# Mutating a nanobody against a DUF2267 domain-containing protein

The surface covered by the starting nanobody (VHH) was a largely nonpolar stretch of helices, flanked by a glycine-rich loop and the C-terminal tail, on a DUF2267 domain-containing protein from Aurantimonadaceae. All structures and outcomes described here were computed, and none was measured in an experiment.

Target sequence: MSQLTDRVAAAADISPDTANQAIGHILAFMREEGDNQAVGEMISKTPGAQDSIAAAGDPSFNGGGIMALGGKLMGLGLDMGQMRTIAVEMVAEAKAAVGEETVDRAISSVPGLAQFV

Starting nanobody: QVQLQESGGGLVQAGESLRLSCAASGGTLGLSDVGWFRQAPGKEREFVASIELRRGITYAMDFVKGRFTISRDNSKNTLYLQMNSLKPEDTAVYYCAALEFRIGGSDITLEFYWGQGTQVTVSS

Backbone model:
């Protein structure tokens, strides 16, 4: 289990396995929707990120946007507060791993997220 | 604060159609996506379909694909769900939802806004 997985599990009060799958779904979503360079750099440099994507089954969202991601996370048993906590911890860990500029570029490249950055 | 109001639910027979409406008021600034969820008795709320507002891209889950169509009317600030070939398993309360998601520095806003729901009952 990565430090990110343990951090998320503790903060959201969920099992490490659920945290790992949630992280994997979120990262796979960003990889599918965002810029390959910025998101790829974030994934490659954040310890455990690729393992989490694999644990989630390398999912596809077929252009369904953040609502499709939210539906998959609800399928893991997560509520809105848990999803928010996961997002907060993931952003913090990614910034520590690759720096704020790379994370901001990755987030800005994801449709739906960019209109708020 | 965003307010969402669903309408158009009712009782229909299997194979029939319904069109649900969701009127939005009270501001829509900062929304990324709007969509529909449903909740059958004794089950958890599940995602049905959505529109990503910036690009207008639509998505529907496989269990309704080909039968349900999501659309919007920007002039009326209204979201629609056209439900065709209804089945008894489509019986549920249908909720309109809007997502506000912002990341600014260390601040993260992640909020779902829900309507009160509209009942759809499909009899065999």
């Amino acid at each position: 289990m990565s430090q990110l997985t343990d951090r998320v599990a503790a903060a959201a009060d969920i099992s490490p396995d659920t945290a790992n799958q949630a992280i994997g779904h979120i990262l796979a979503f960003m990889r599918e929707e965002g810029d390959n360079q910025a998101v790829g750099e974030m994934i490659s440099k954040t310890p455990g990120a690729q393992d989490s994507i694999a644990a989630a089954g390398d999912p596809s969202f077929n252009g369904g946007g953040i609502m499709a991601l939210g539906g998959k996370l609800m399928g893991l048993g997560l509520d809105m507060g848990q999803m928010r906590t996961i997002a907060v911890e993931m952003v913090a860990e990614a910034k520590a791993a690759v720096g704020e500029e790379t994370v901001d570029r990755a987030i800005s490249s994801v449709p739906g997220l960019a209109q708020f950055v | 604060q965003v307010q969402l109001q669903e309408s158009g639910g009712g009782l229909v027979q299997a194979g029939e159609s319904l069109r649900l409406s969701c009127a939005a008021s009270g501001g829509t600034l900062g929304l990324s996506d709007v969509g529909w969820f449903r909740q059958a008795p004794g089950k958890e709320r599940e995602f049905v379909a959505s529109i990503e507002l910036r690009r207008g891209i639509t998505y529907a889950m496989d269990f309704v694909k080909g039968r349900f169509t999501i659309s919007r009317d920007n002039s009326k600030n209204t979201l629609y769900l056209q439900m065709n070939s209804l089945k008894p398993e489509d019986t549920a309360v249908y909720y309109c939802a809007a997502l506000e998601f912002r990341i600014g520095g260390s601040d993260i806003t992640l909020e779902f806004y829900w309507g009160q729901g509209t009942q759809v009952t499909v009899s065999s």

Residues are numbered sequentially along each chain, without an antibody numbering scheme. At the outset, the nanobody's framework residues Phe37 and Phe47, with Leu99 and Phe112 of CDR3, surrounded target Met67, while other parts of CDR3 reached target Arg84, Val88 and Leu113. Each round mutated the best nanobody so far, called the template, and was judged against it.

## Round 1

Two CDR1 residues were mutated: glycine 30 to leucine and valine 34 to proline. They had only grazed target Phe116 and Met67, respectively. The pair was predicted to be harmless, and the template was kept. Leu30 found no lasting partner and Pro34 stayed marginal, suggesting that neither position contributed much.

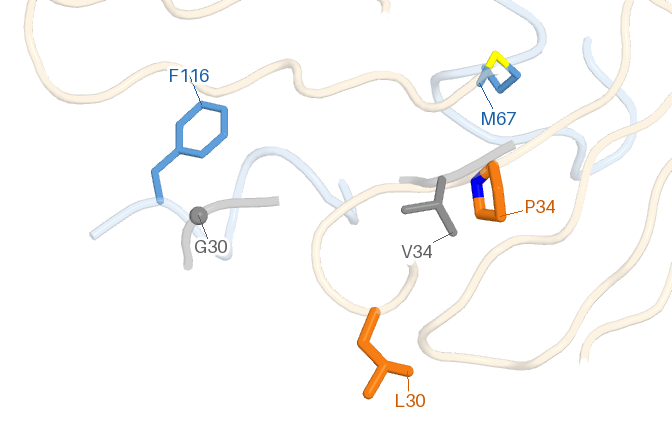
Valine 34 to proline and glycine 30 to leucine, with old side chains gray, new ones orange, and target Met67 and Phe116 blue. Each close-up shows one of several predicted models, with close polar atoms joined by dashes; some don't hold up in repeat predictions, and the text doesn't count them.

## Round 2

Aspartate 33 to glycine in CDR1 was combined with leucine 110 to isoleucine in CDR3. Asp33 had rested on target Met67, and Leu110 on target Met83 and Arg84. The variant ranked higher and became the template. Ile110 kept the same partners, Gly33 made only faint contact, and binder Ser32 gained a hydrogen bond to the backbone of target Gly112. Removing a charge from a nonpolar patch may have helped, though neither mutation was tested alone.

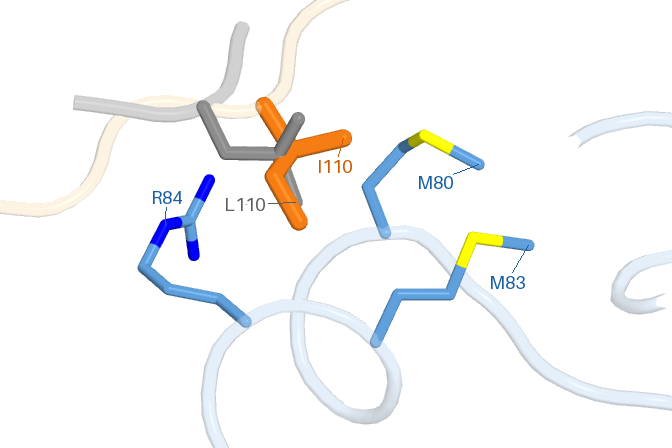
Leucine 110 to isoleucine, beside target Met80, Met83 and Arg84.

## Round 3

This round changed serine 50 to histidine, phenylalanine 101 to histidine and glycine 105 to tryptophan. Ser50 in CDR2 had touched target Met67 and hydrogen-bonded to the Gly64 backbone. In CDR3, Phe101 had lain against target Ile66 and Leu113, and Gly105 had skimmed target Lys95. The combination was predicted to destabilize the complex severely and was discarded. No reliable pose emerged, but crowding at position 50 or added polarity at 101 could have been responsible.

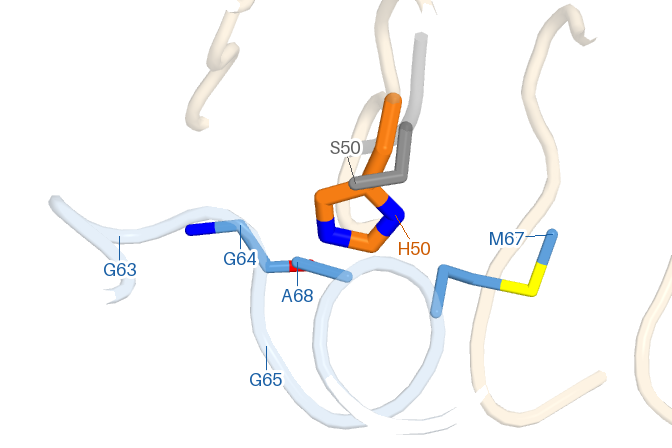
Serine 50 to histidine, near target Gly64, Met67 and Ala68.

## Round 4

The only mutation was phenylalanine 112 to tryptophan, at a CDR3 position nestled among target Met67, Met74 and Met80. Predicted binding was essentially unchanged, so the template stood. Trp112 kept those methionines and added target Gly70, while binder Tyr59 lost target Phe61. The site apparently accommodated either aromatic side chain.

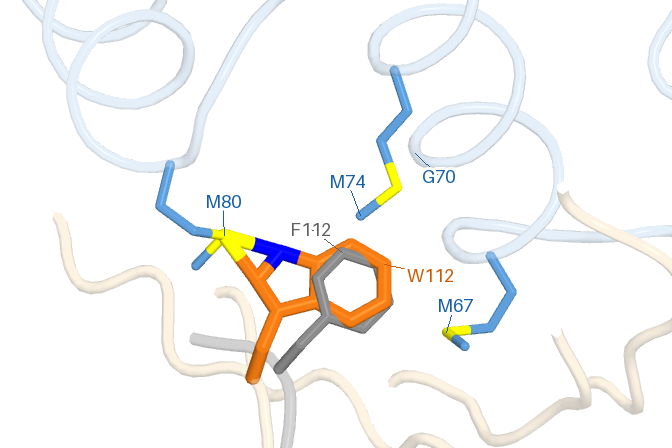
Phenylalanine 112 to tryptophan, among target Met67, Gly70, Met74 and Met80.

## Round 5

Glycine 33 to asparagine, isoleucine 57 to threonine and phenylalanine 101 to leucine were introduced together. Gly33 had brushed target Ile66 and Met67, Ile57 in CDR2 had met target Gly63, and Phe101 had bridged target Ile66 and Leu113. The variant ranked level with the template and was not adopted. Asn33 made firmer contact and the other two kept their partners, but the loss of binder Ser32's hydrogen bond may have offset any gain.

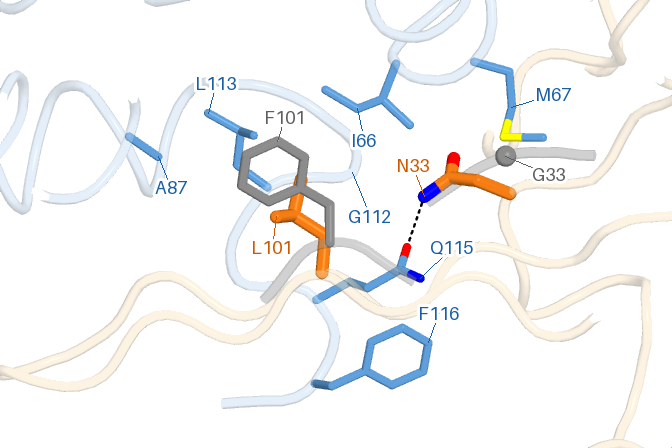
Phenylalanine 101 to leucine and glycine 33 to asparagine, with target Ile66, Met67 and Leu113.

## Round 6

Phenylalanine 101 to leucine was tested alone, at the contact with target Ile66 and Leu113. It was predicted to be harmless, and the template remained. Leucine reached both residues, which suggested that this contact did not require an aromatic ring.

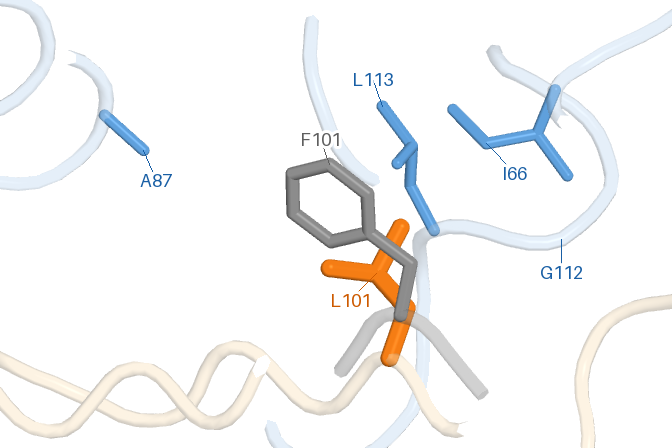
Phenylalanine 101 to leucine, next to target Ile66 and Leu113.

## Round 7

The mutation glycine 105 to valine altered a residue in fleeting contact with target Lys95. The ranking hardly moved, and glycine was retained. Val105 had no persistent partner, which probably explains the lack of effect.

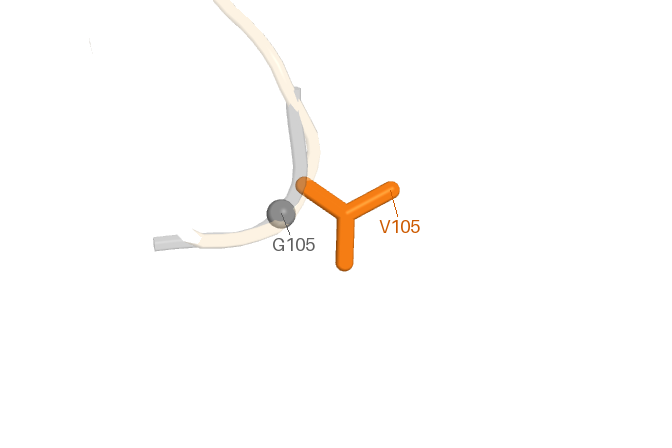
Glycine 105 to valine, with no target residue near enough to be drawn.

## Round 8

The mutations were isoleucine 57 to valine, tyrosine 59 to threonine and leucine 99 to lysine. Ile57 and Tyr59 had covered the target's glycine-rich loop, with Tyr59 also reaching Ala68, and Leu99 had lain on target Ile66 and Met67. Together they were predicted to diminish binding sharply and were rejected. The complex could not be modelled with confidence. Plausible causes were the loss of tyrosine's broad ring and a new charge against nonpolar side chains.

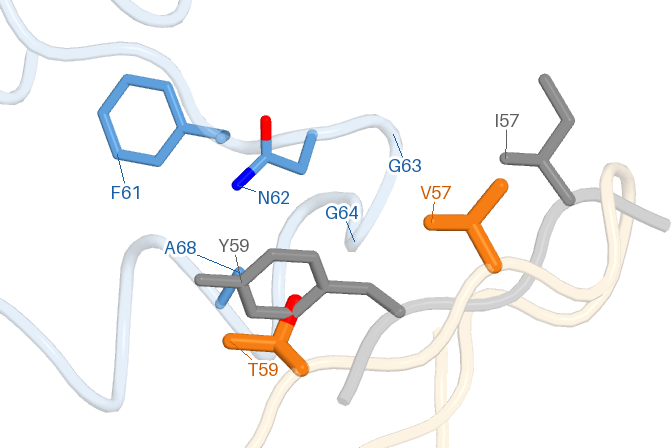
Tyrosine 59 to threonine and isoleucine 57 to valine, along target Phe61, Asn62, Gly63, Gly64 and Ala68.

## Round 9

Phenylalanine 101 to tyrosine was paired with arginine 102 to threonine. Phe101 had contacted target Ile66 and Leu113, whereas Arg102 had only grazed target Phe116. The variant ranked lower and was dropped. Its pose was uncertain; the tyrosine hydroxyl may have suited the nonpolar site poorly, but the threonine could also have contributed.

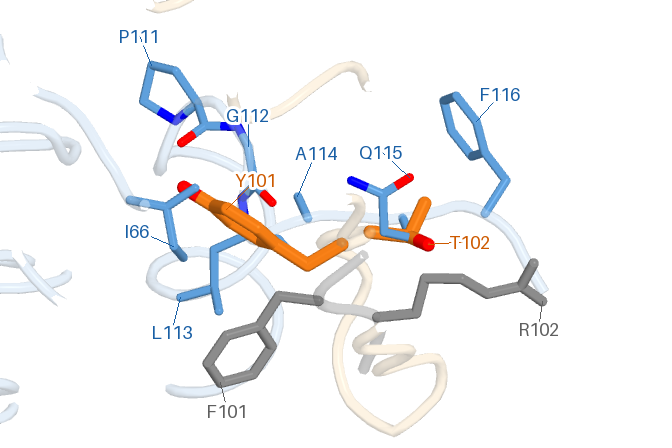
Phenylalanine 101 to tyrosine and arginine 102 to threonine, overlaid on the template's pose near target Ile66, Leu113 and Phe116.

## Round 10

This round combined leucine 29 to arginine, glycine 33 to phenylalanine and phenylalanine 112 to tryptophan. Leu29 in CDR1 had lacked a stable partner, Gly33 had skimmed target Ile66 and Met67, and Phe112 had sat among the target methionines. The set was predicted to boost binding greatly and became the template.

Phe33 pressed against target Ile66, Met67 and Gly112, and Trp112 again added target Gly70, although binder Ser32 and Ser50 lost their hydrogen bonds. Because Arg29 made no lasting contact and Trp112 alone had been neutral, the new ring at position 33 was a likely contributor, but it was never isolated.

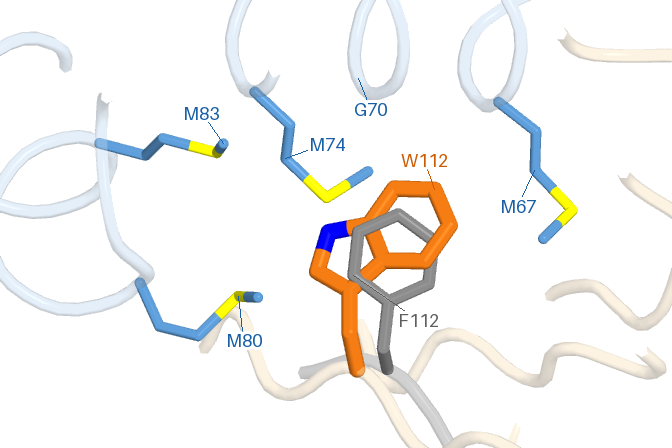
Phenylalanine 112 to tryptophan, with target Met67, Gly70, Met74 and Met80.

## Round 11

Glycine 105 to valine was tried on this template, where Gly105 had no regular target contact. The mutation was predicted to be neutral and was not kept. Valine likewise failed to engage the target.

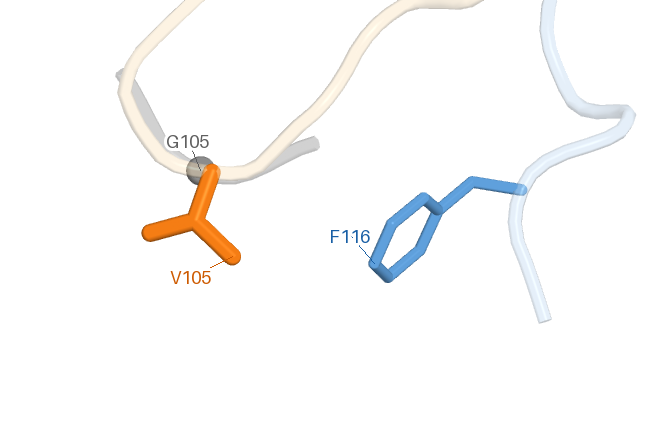
Glycine 105 to valine, with target Phe116.

## Round 12

Arginine 55 to tryptophan in CDR2 accompanied leucine 99 to arginine. Arg55 had lightly touched target Pro111 and Gly112, and Leu99 had rested on target Met67. The pair was predicted to be very harmful and was abandoned. No dependable pose was obtained. As in round 8, a positive charge at position 99 was a suspect, though the bulky tryptophan could not be excluded.

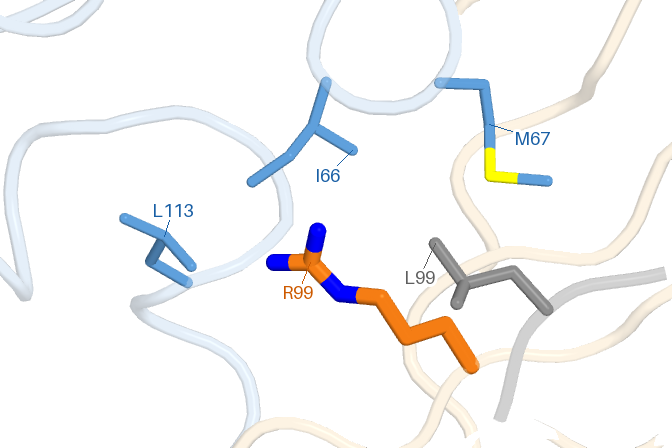
Leucine 99 to arginine, near target Ile66, Met67 and Leu113.

## Round 13

The mutations were glycine 35 to isoleucine, arginine 102 to leucine and isoleucine 108 to aspartate. Gly35 in CDR1 had brushed target Met67, Arg102 had been free of lasting contacts, and Ile108 in CDR3 had lain along target Arg84, Ala87 and Val88. This variant ranked far lower and was set aside. Its placement was unreliable, but aspartate would be a poor match for alanine and valine, and Ile35 may have crowded the methionine.

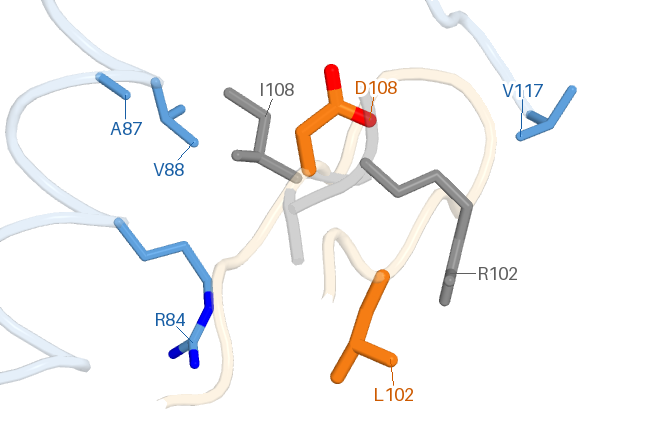
Isoleucine 108 to aspartate and arginine 102 to leucine, overlaid on the template's pose beside target Arg84, Ala87 and Val88.

## Round 14

Three CDR3 residues changed: glycine 104 to serine, glycine 105 to valine and glutamate 111 to asparagine. Only Gly104 had touched the target, faintly, at Phe116. The mutations were predicted to stabilize the complex and were carried forward.

Val105 now lay against target Lys95, Glu100, Val103 and Asp104, while Ser104 grazed target Val91 and Ile107, and Asn111 grazed target Met80. Since valine alone had been neutral twice, its companions may have reshaped the loop and brought it within reach.

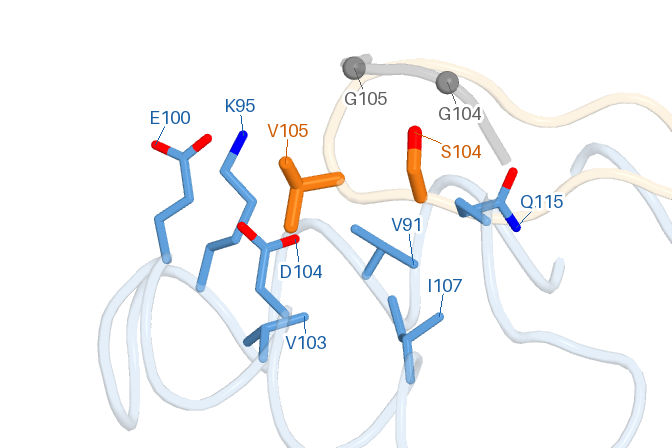
Glycine 105 to valine and glycine 104 to serine, with the old binder overlaid on the new pose near target Val91, Lys95, Glu100, Val103 and Asp104.

## Round 15

Glycine 35 to aspartate, isoleucine 103 to valine and isoleucine 110 to asparagine came next. Gly35 had skimmed target Met67, Ile103 had met target Ile107 and Leu113, and Ile110 had met target Met83 and Arg84. Binding was predicted to diminish, so the template was retained. The nanobody took a different pose, with Asp35 against target Met67, Val103 disengaged, and Asn110 hydrogen-bonded to the backbone of target Ser108, Val110 and Gly112. Those bonds apparently did not make up for the lost nonpolar contacts.

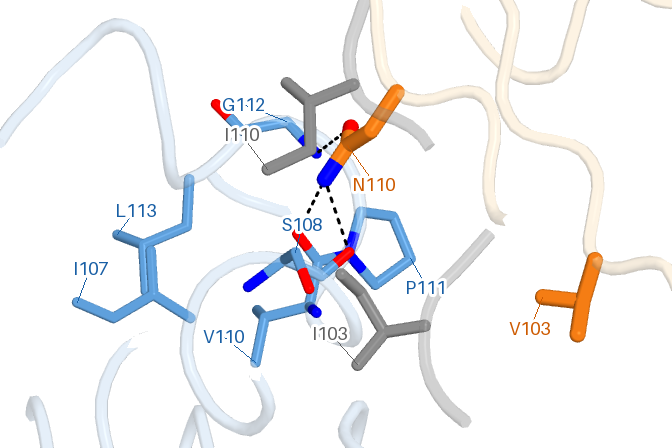
Isoleucine 110 to asparagine and isoleucine 103 to valine, with the old binder overlaid on the new pose near target Ile107, Ser108, Val110 and Gly112.

## Round 16

Phenylalanine 101 to leucine was revisited, with Phe101 still against target Ile66 and Leu113. This time it was predicted to be helpful and entered the template. Leucine kept the same partners, so the contacts did not explain the gain. The contrast with round 6 suggested a dependence on the intervening mutations.

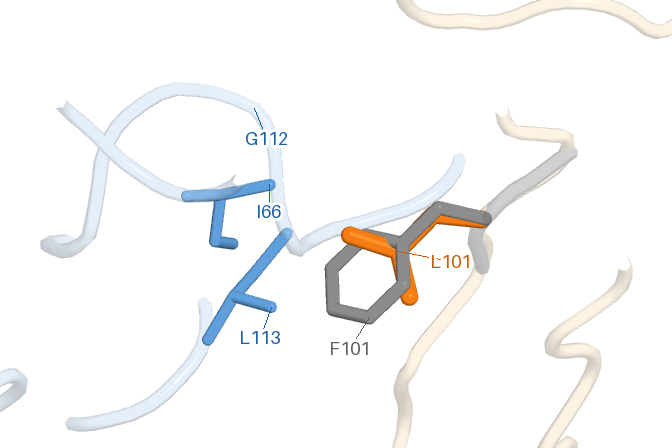
Phenylalanine 101 to leucine, with target Ile66, Gly112 and Leu113.

## Round 17

This round made the mutations leucine 99 to phenylalanine, arginine 102 to glycine and isoleucine 108 to leucine. Leu99 had touched target Met67, Arg102 target Gln115, and Ile108 target Arg84, Ala87 and Val88. The trio was predicted to destabilize the complex strongly and was rejected. Phe99 shifted to target Ile66, Gly102 lost contact, and Leu108 kept only target Arg84. Binder Val105 also lost target Lys95 and Val103, suggesting that CDR3 as a whole fitted less well.

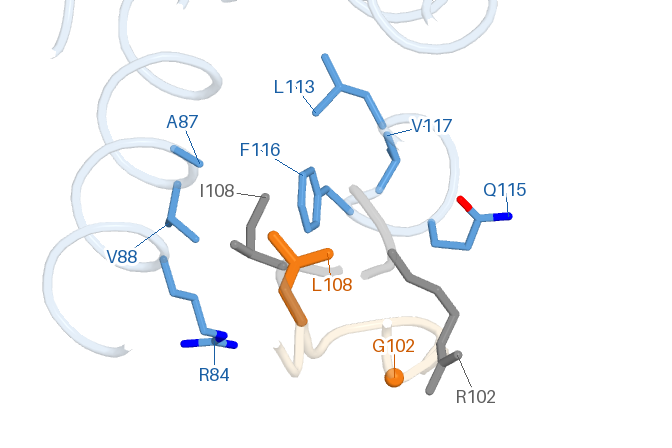
Isoleucine 108 to leucine and arginine 102 to glycine, with target Arg84, Ala87, Val88 and Gln115.

## Round 18

Isoleucine 108 to valine was joined by threonine 109 to isoleucine. Ile108 had lain along target Arg84, Ala87 and Val88, while Thr109 had no consistent partner. The variant ranked higher and replaced the template. Val108 preserved those contacts, Ile109 stayed uninvolved, and binder Val105 exchanged packing against target Lys95 for a backbone hydrogen bond to it. The loop may have settled more comfortably, though neither mutation can be credited alone.

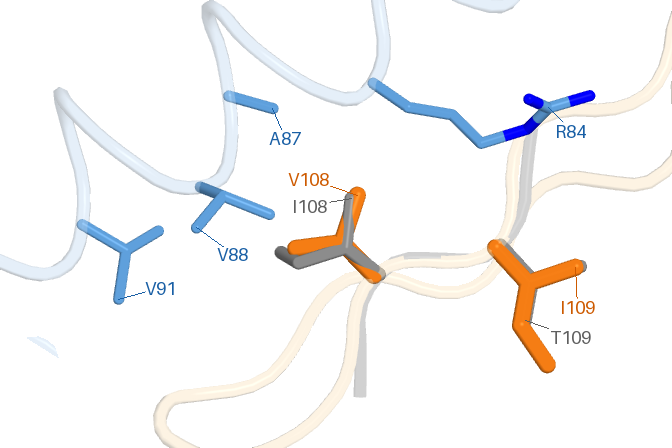
Isoleucine 108 to valine and threonine 109 to isoleucine, near target Arg84, Ala87, Val88 and Val91.

## What the predictions favor

The best design came from round 18 and accumulated the mutations of rounds 2, 10, 14, 16 and 18, with phenylalanine superseding glycine at position 33. It ranked far above the starting nanobody, and its interface was modelled with confidence.

Final nanobody: QVQLQESGGGLVQAGESLRLSCAASGGTRGLSFVGWFRQAPGKEREFVASIELRRGITYAMDFVKGRFTISRDNSKNTLYLQMNSLKPEDTAVYYCAALELRISVSDVIINWYWGQGTQVTVSS

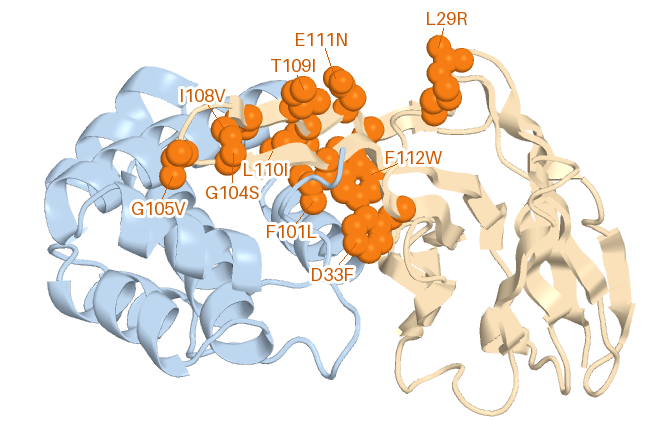
The whole final complex, with the target pale blue, the binder pale orange, and side chains that differ from the start as orange spheres.

The predictions favored a nonpolar, largely aromatic cover over target Ile66, Met67 and Met74, supplied by binder Phe33, Phe37, Phe47, Trp112 and Trp114, with Tyr59 over the glycine-rich loop. In CDR3 they favored aliphatic side chains: Leu101 and Ile103 against target Leu113, valine or isoleucine at 108 against target Ala87 and Val88, and Ile110 against target Met83 and Arg84. Val105 reached the helix bearing target Val103, but only once nearby residues had changed. Hydrogen bonds from binder Arg102 to target Gln115 and from binder Asn111 to target Arg84 completed the modelled interface.

The warnings are less certain, because every unfavorable variant carried several mutations. The predictions argued against replacing binder Leu99, especially with a charged residue, against enlarging Gly35 or Ser50 beside target Met67, and against shrinking Tyr59. They also disfavored polar groups at binder positions 101, 108 and 110, and leucine at 108, where β-branched nonpolar side chains fared best.